A nanobody against a YCII-related domain, swap by swap

The surface this nanobody covered on its target, a YCII-related domain-containing protein, consisted of two helical stretches and the loops beside them. Alanine, leucine and proline made up much of the patch, with charged side chains among them.

Target sequence: MFVLELSYTAPLEAVDALLPDHVAWLDGLYEQGVFLASGRKEPREGGVILAVAGDRARIEEITAGDPFVRAGVCAYRVTEFVATKTAPGLERYRETLG

Starting nanobody: EVQLVESGGGLVQPGGSLRLSCAASGRTSNTIYDGWFRQAPGQEREFVALIISKDGKTDYSDSAKGRFTISRDNAKNTVYLQMNSLKPEDTGVYFCAAVVRNKPVELYWGQGTQVTVSS

A model of the two together, with the target as the first chain:
């Protein structure tokens, strides 16, 4: 699994102007089953996305396609982890150490 | 497909004024916003001002507030930066930028214009 942390690098006015484009990009990745959950940071300095499909190279390619990245208004930090434990009902996302 | 050309830079004394222009050409009809950025030698490019195409709202860096004004002339497809009360720390290369919704969203830069504030 991957944690995709995005941090805003531009004023919120620029981020807000691109928000519909970013949401459309998110919706596409949810439809493909790549993203499981996402949300805005508190305080409002960026967001976090949980990705459940792909490898590191694919995830980095996906983030480069984010309208926020293409417009220069955010930067991503990608963390990979092995999800050896999950909540009840989410066992299909459980991973094993190799 | 979008070209941006800055003009109006030069040498000015502290407390002086300059007006920068950014002429846009090409496929600009879906512009989301225009902005001005600046870069001093050995530093990263920093935000100065932006103007949102949809509603004309503006935002400024803390260093620009109260001294600089961004504006747009839609008939000339040109964005301006009026710079007043210039200080030596305003010295740098000033770039205009445009973010355009061209599927995908794209960021375009001008070549830059030098502003030097020195006595």

Residues are numbered sequentially along each chain, without antibody numbering. All structures and binding outcomes here were computed, with each verdict reflecting a prediction of the interface and no measurement. Every swap was made in the nanobody, on the running best at the time.

Design 1. L107F, in CDR3, gave a much poorer predicted binder than the start. The leucine had packed against target A71, and with phenylalanine there was no reliable bound pose. A rigid ring may have been too bulky for that spot.

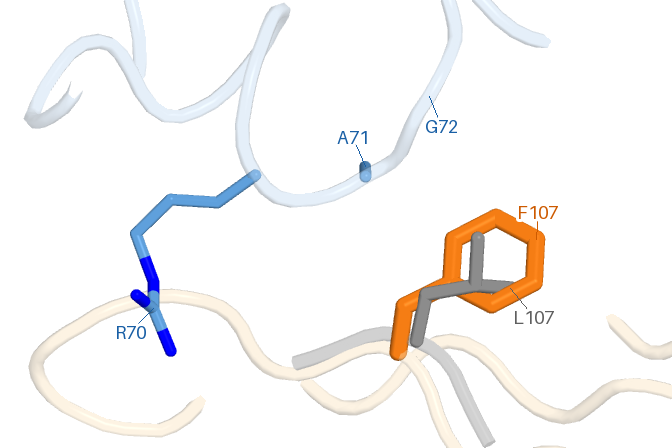
L107F beside target R70, A71 and G72, with the old side chain gray, the new one orange and target residues blue, as in all the close-ups. Throughout, dashed lines are the polar contacts of just the one model drawn; the discussion ignores those that don't recur across predictions.

Design 2. Y33I, in CDR1, made a better predicted binder and became the running best. The tyrosine had touched only target A14, whereas isoleucine reached A17 and L18 as well. A compact, branched hydrocarbon probably fitted this nonpolar helix face more closely.

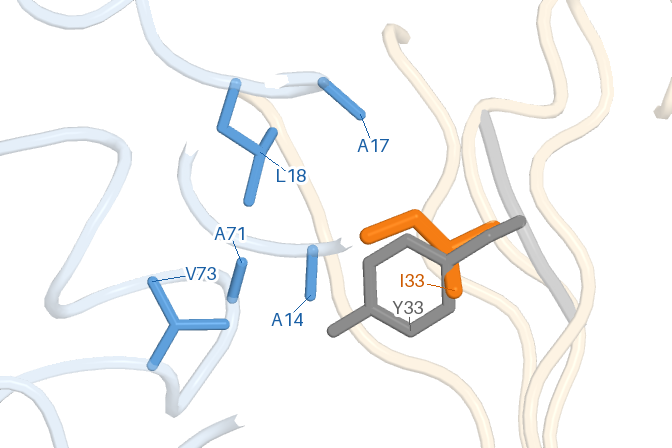
Y33I with target A14, A17, L18, A71 and V73.

Design 3. I52L in CDR2 and P104V in CDR3 together left predicted binding about the same, and neither was kept. Leucine held the isoleucine's contact with target E13 but lost A17, while valine rested on target R70 as proline had. Binder V105 picked up target A71, so small gains and losses may have cancelled.

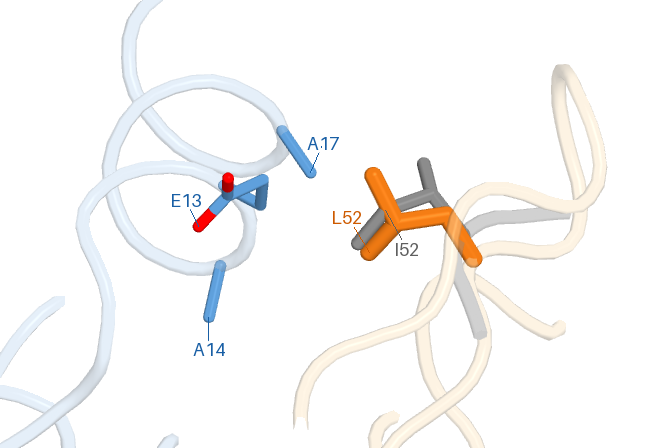
I52L with target E13, A14 and A17.

Design 4. With P104R and L107R, both in CDR3, the nanobody was a better predicted binder, and both swaps were carried forward. R104 lay against target R70, as the proline had, despite the like charge. R107 kept the leucine's contact with target A71 and added a backbone-to-backbone hydrogen bond with R70, while binder V105 gained A71. That bond does not use the arginine side chain, so the loop may simply have settled better. Neither swap could be credited alone.

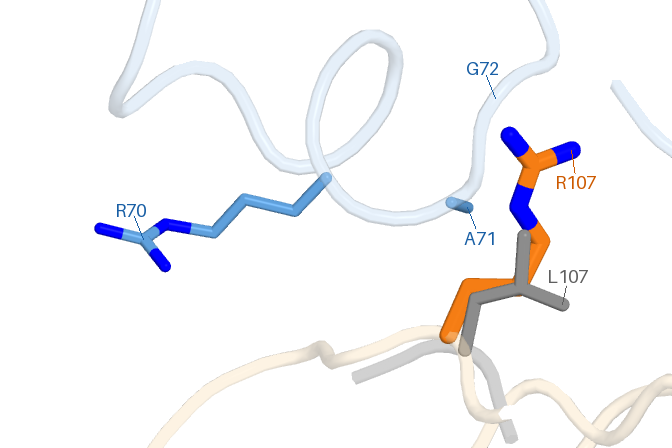
L107R with target R70, A71 and G72.

Design 5. V105M with R107L, both in CDR3, produced a much poorer predicted binder. Valine had nestled among target L18, D21, P67 and A71, and R107 had contacted R70 and A71, but the variant could not be placed with confidence. Leucine at 107 had been workable earlier, which casts suspicion on the longer methionine without isolating it.

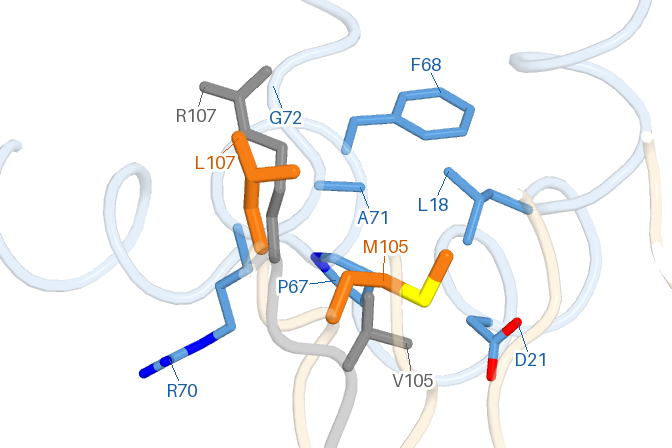
V105M and R107L laid onto the earlier design's pose, with target L18, D21, P67, F68, R70, A71 and G72.

Design 6. A much poorer predicted binder also came from E106F in CDR3. The glutamate had formed a salt bridge with target R70, which phenylalanine only grazed. Losing that charge pair was the likely cost, especially with binder R104 holding another positive charge nearby.

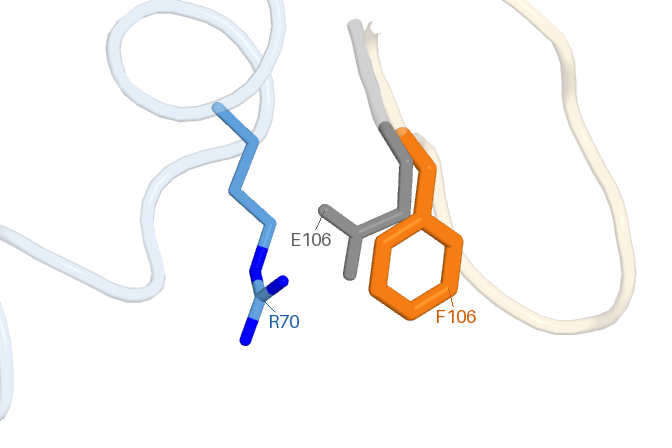
E106F with target R70.

Design 7. D59P, in CDR2, yielded a better predicted binder and joined the running best. Both residues packed against target P11 and E13, but the aspartate had put a negative charge close to E13. Relief of that repulsion is a plausible explanation. Nearby, binder I52 traded target A17 for A14, and binder I33 lost A17 and L18, so the improvement came despite some lost packing.

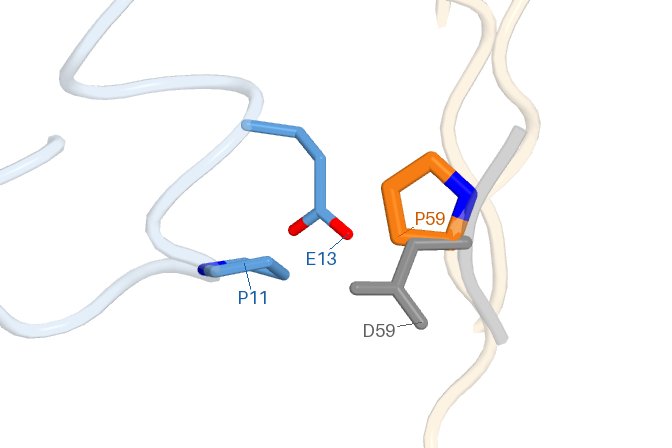
D59P with target P11 and E13.

Design 8. Combining R104Y and V105W in CDR3 made a much poorer predicted binder. R104 had lain along target R70 and V105 among L18, D21, P67 and A71, and no convincing pose remained. Tryptophan probably overfilled the valine's site, although the tyrosine may have contributed.

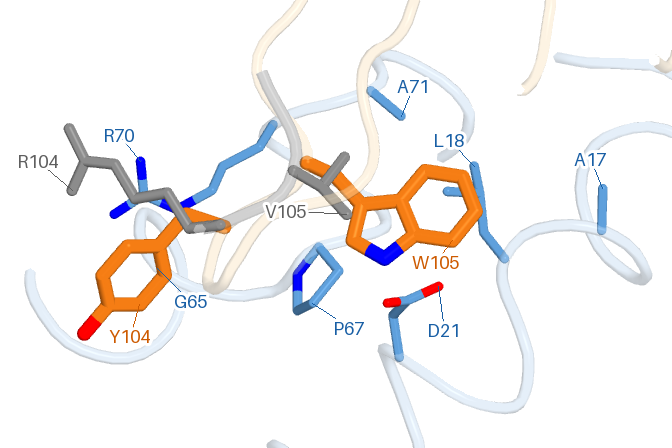
V105W and R104Y laid onto the earlier design's pose, with target A17, L18, D21, G65, P67, R70 and A71.

Design 9. I32H in CDR1 plus R107D in CDR3 was a much poorer predicted binder. I32 had covered target A17 and L18, and R107 had sat on A71, but the new pair left the binding mode uncertain. A polar ring on a nonpolar patch and a short acid beside binder E106 were both possible causes.

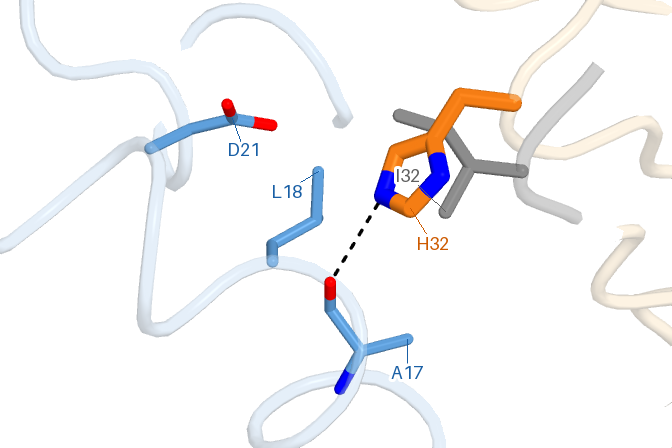
I32H with target A17, L18 and D21.

Design 10. I32L alone was neither a better nor a poorer predicted binder, and isoleucine stayed. Leucine gave up the packing on target A17 and L18 and just brushed L18 and D21. The backbone hydrogen bond between binder R107 and target R70, missing from the running best by then, reappeared and may have compensated.

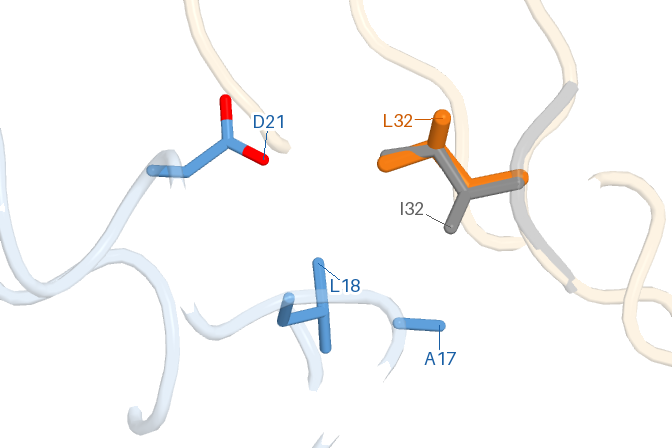
I32L with target A17, L18 and D21.

Design 11. I33F in CDR1 with R107E in CDR3 gave a poorer predicted binder. Phenylalanine extended the isoleucine's contact from target A14 to L18 and V73, and glutamate touched target R70 as well as A71. However, binder E106 lost its salt bridge with R70. That loss may have outweighed the extra packing, though the effects of the swaps could not be separated.

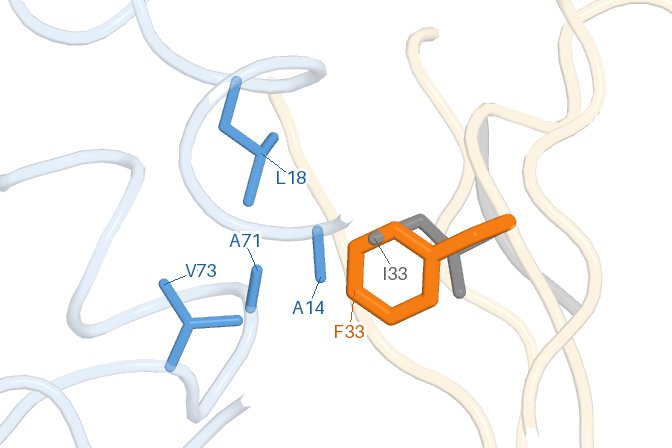
I33F with target A14, L18, A71 and V73.

Design 12. R107Y by itself made the nanobody a much poorer predicted binder. Tyrosine spread over target P67, R70 and A71, where arginine had touched only A71. Binder I33 gained target L18, and framework F37 and F47 gained G72 and A10, but binder I32, L50 and P59 lost L18, P11 and E13, respectively. The ring seems to have shifted the whole nanobody, and like phenylalanine it was a poor fit at 107.

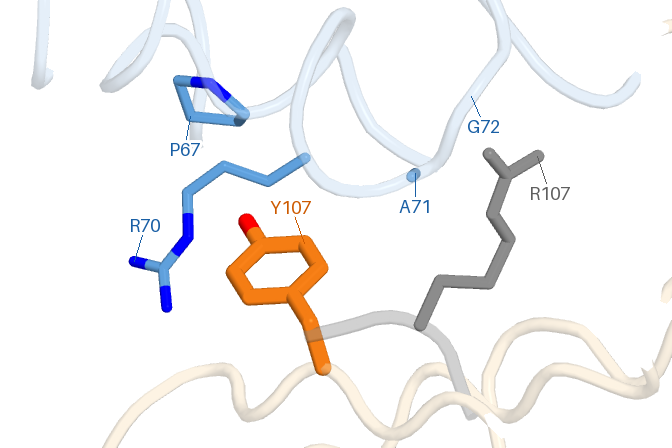
R107Y with target P67, R70, A71 and G72.

Design 13. After I52W in CDR2, the design was a much poorer predicted binder. Isoleucine had rested against target E13 and A14, whereas tryptophan gave no trustworthy pose. There was probably too little room against the helix for so large a ring.

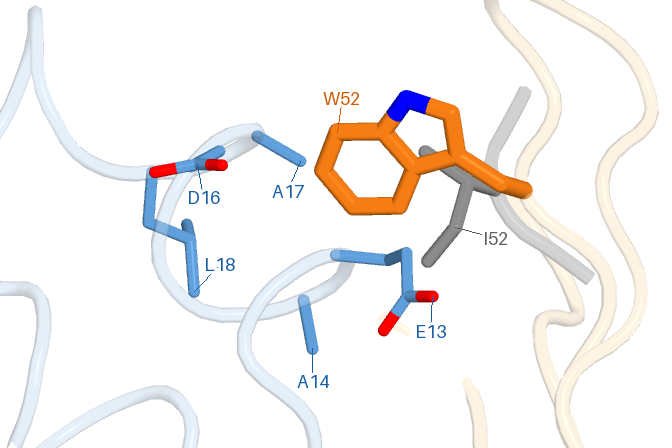
I52W laid onto the earlier design's pose, with target E13, A14, D16, A17 and L18.

Design 14. L50I, in CDR2, was about as good a predicted binder as the running best and was not adopted. Isoleucine retained the leucine's contact with target P11 and added A14. The extra contact brought no clear benefit, suggesting that either hydrocarbon covered the proline adequately.

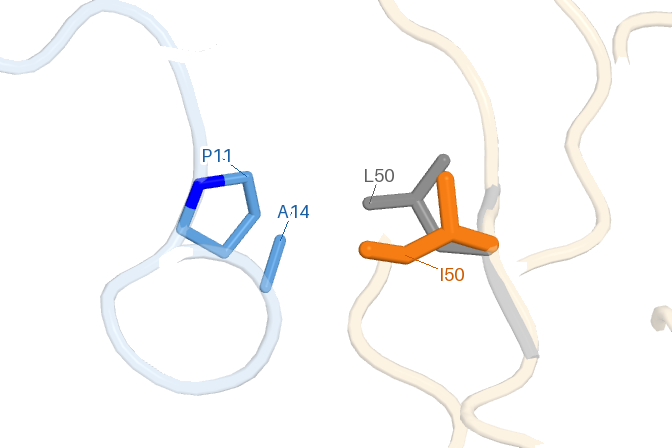
L50I with target P11 and A14.

Design 15. Pairing I33L in CDR1 with R104K in CDR3 made no real difference to predicted binding, so the running best stood. Leucine touched target A14 just as isoleucine had, and lysine took the arginine's place against target R70. Both swaps preserved the chemistry and the contacts.

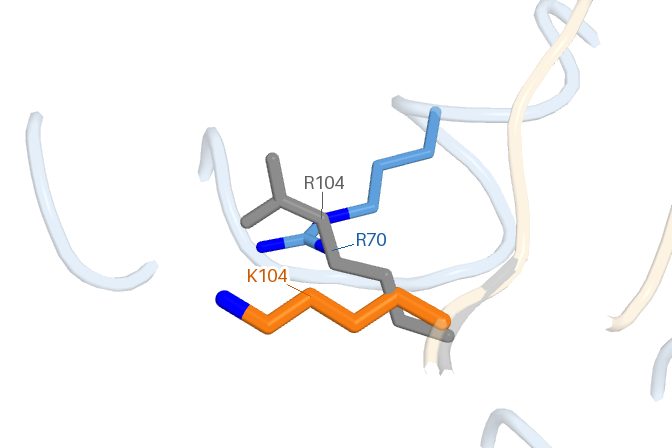
R104K with target R70.

Design 16. I32Y in CDR1 and R107K in CDR3 added up to a poorer predicted binder. Tyrosine kept target L18, lost A17, and both packed against and hydrogen bonded to D21. Lysine stayed on target A71, and binder I33 gained L18. The lost A17 contact may have mattered, but the contacts did not clearly explain the decline or point to either swap.

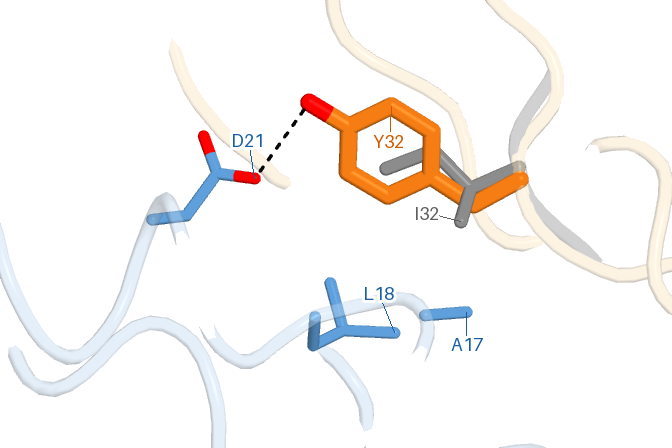
I32Y with target A17, L18 and D21.

Design 17. L50N, in CDR2, resulted in a much poorer predicted binder. The leucine had packed against target P11, and with asparagine no dependable complex emerged. Since isoleucine had been tolerated, the likely problem was a polar amide facing the proline's hydrocarbon ring.

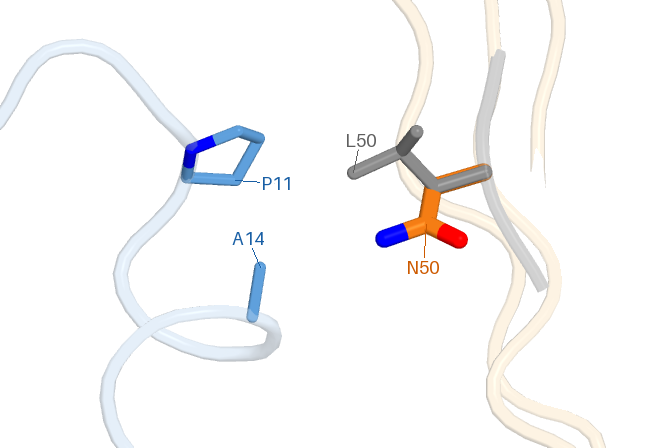
L50N laid onto the earlier design's pose, with target P11 and A14.

Design 18. With P59T in CDR2, predicted binding was essentially unchanged, and proline was retained. Threonine kept target P11 but let go of E13. Binder I33 regained target A17 and L18, while binder I52 moved from A14 back to A17. This suggested that the earlier gain at 59 owed more to removing the acid than to proline's rigidity.

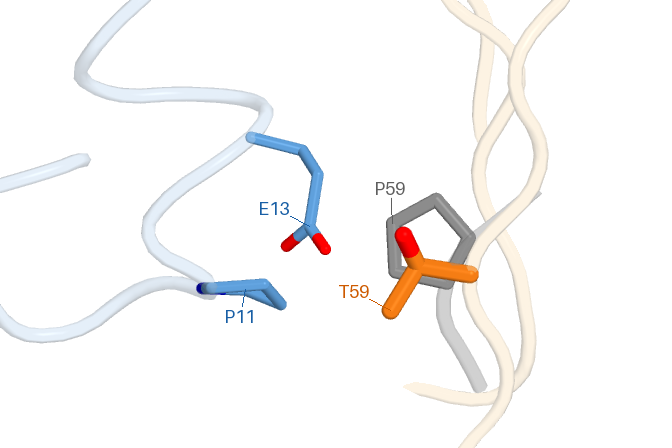
P59T with target P11 and E13.

Design 19. R104K alone, in CDR3, gave an equivalent predicted binder and was not kept. Lysine, like arginine, lay against target R70 with the like charges close together. Nothing here appeared to depend on arginine's particular head group.

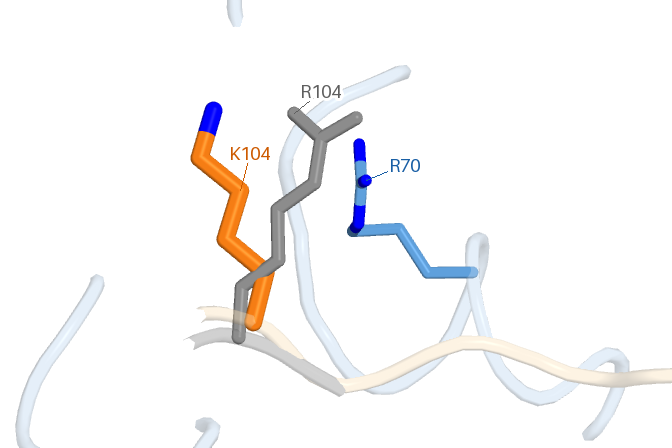
R104K with target R70.

The overall best was design 7, which carried Y33I, D59P, P104R and L107R. It was a much better predicted binder than the start, with a confidently modelled interface.

Final nanobody: EVQLVESGGGLVQPGGSLRLSCAASGRTSNTIIDGWFRQAPGQEREFVALIISKDGKTPYSDSAKGRFTISRDNAKNTVYLQMNSLKPEDTGVYFCAAVVRNKRVERYWGQGTQVTVSS

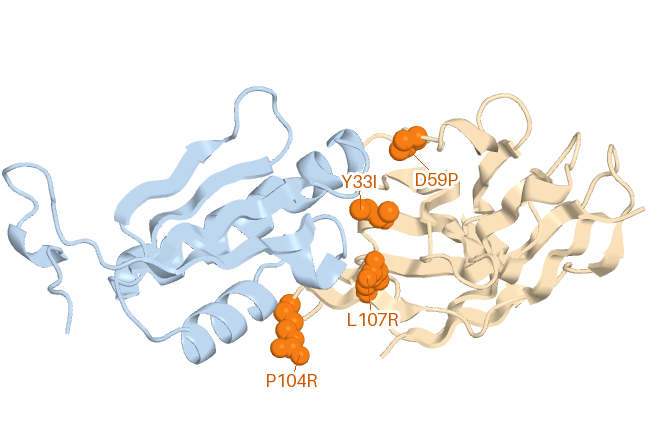
The whole final complex, with the target pale blue, the binder pale orange and the side chains that differ from the start as orange spheres.

Against this target, the predictions favored medium-sized aliphatic side chains over the nonpolar surface. Isoleucine or leucine served at binder 32, 33, 50 and 52, facing target P11 and the helix from E13 to L18, with framework F47 also on P11. In CDR3, V99 touched target A71, and V105 sat among L18, D21, P67 and A71. Both designs that enlarged V105 were much poorer predicted binders, although each carried a second swap.

Around that packing, the best design paired binder R101 with target D21 and binder E106 with target R70, and only the latter pair was tested by a swap. The predictions favored a neutral proline or threonine at binder 59, near target E13. Arginine and lysine did equally well at binder 104, and arginine at 107 was favored as part of a pair with R104.

The predictions argued against large rings at binder 52 and 107, a polar residue at 50, an acid at 59 and giving up the glutamate at 106. Added contacts were no guarantee of improvement, particularly when existing packing or the salt bridge to target R70 was lost along the way.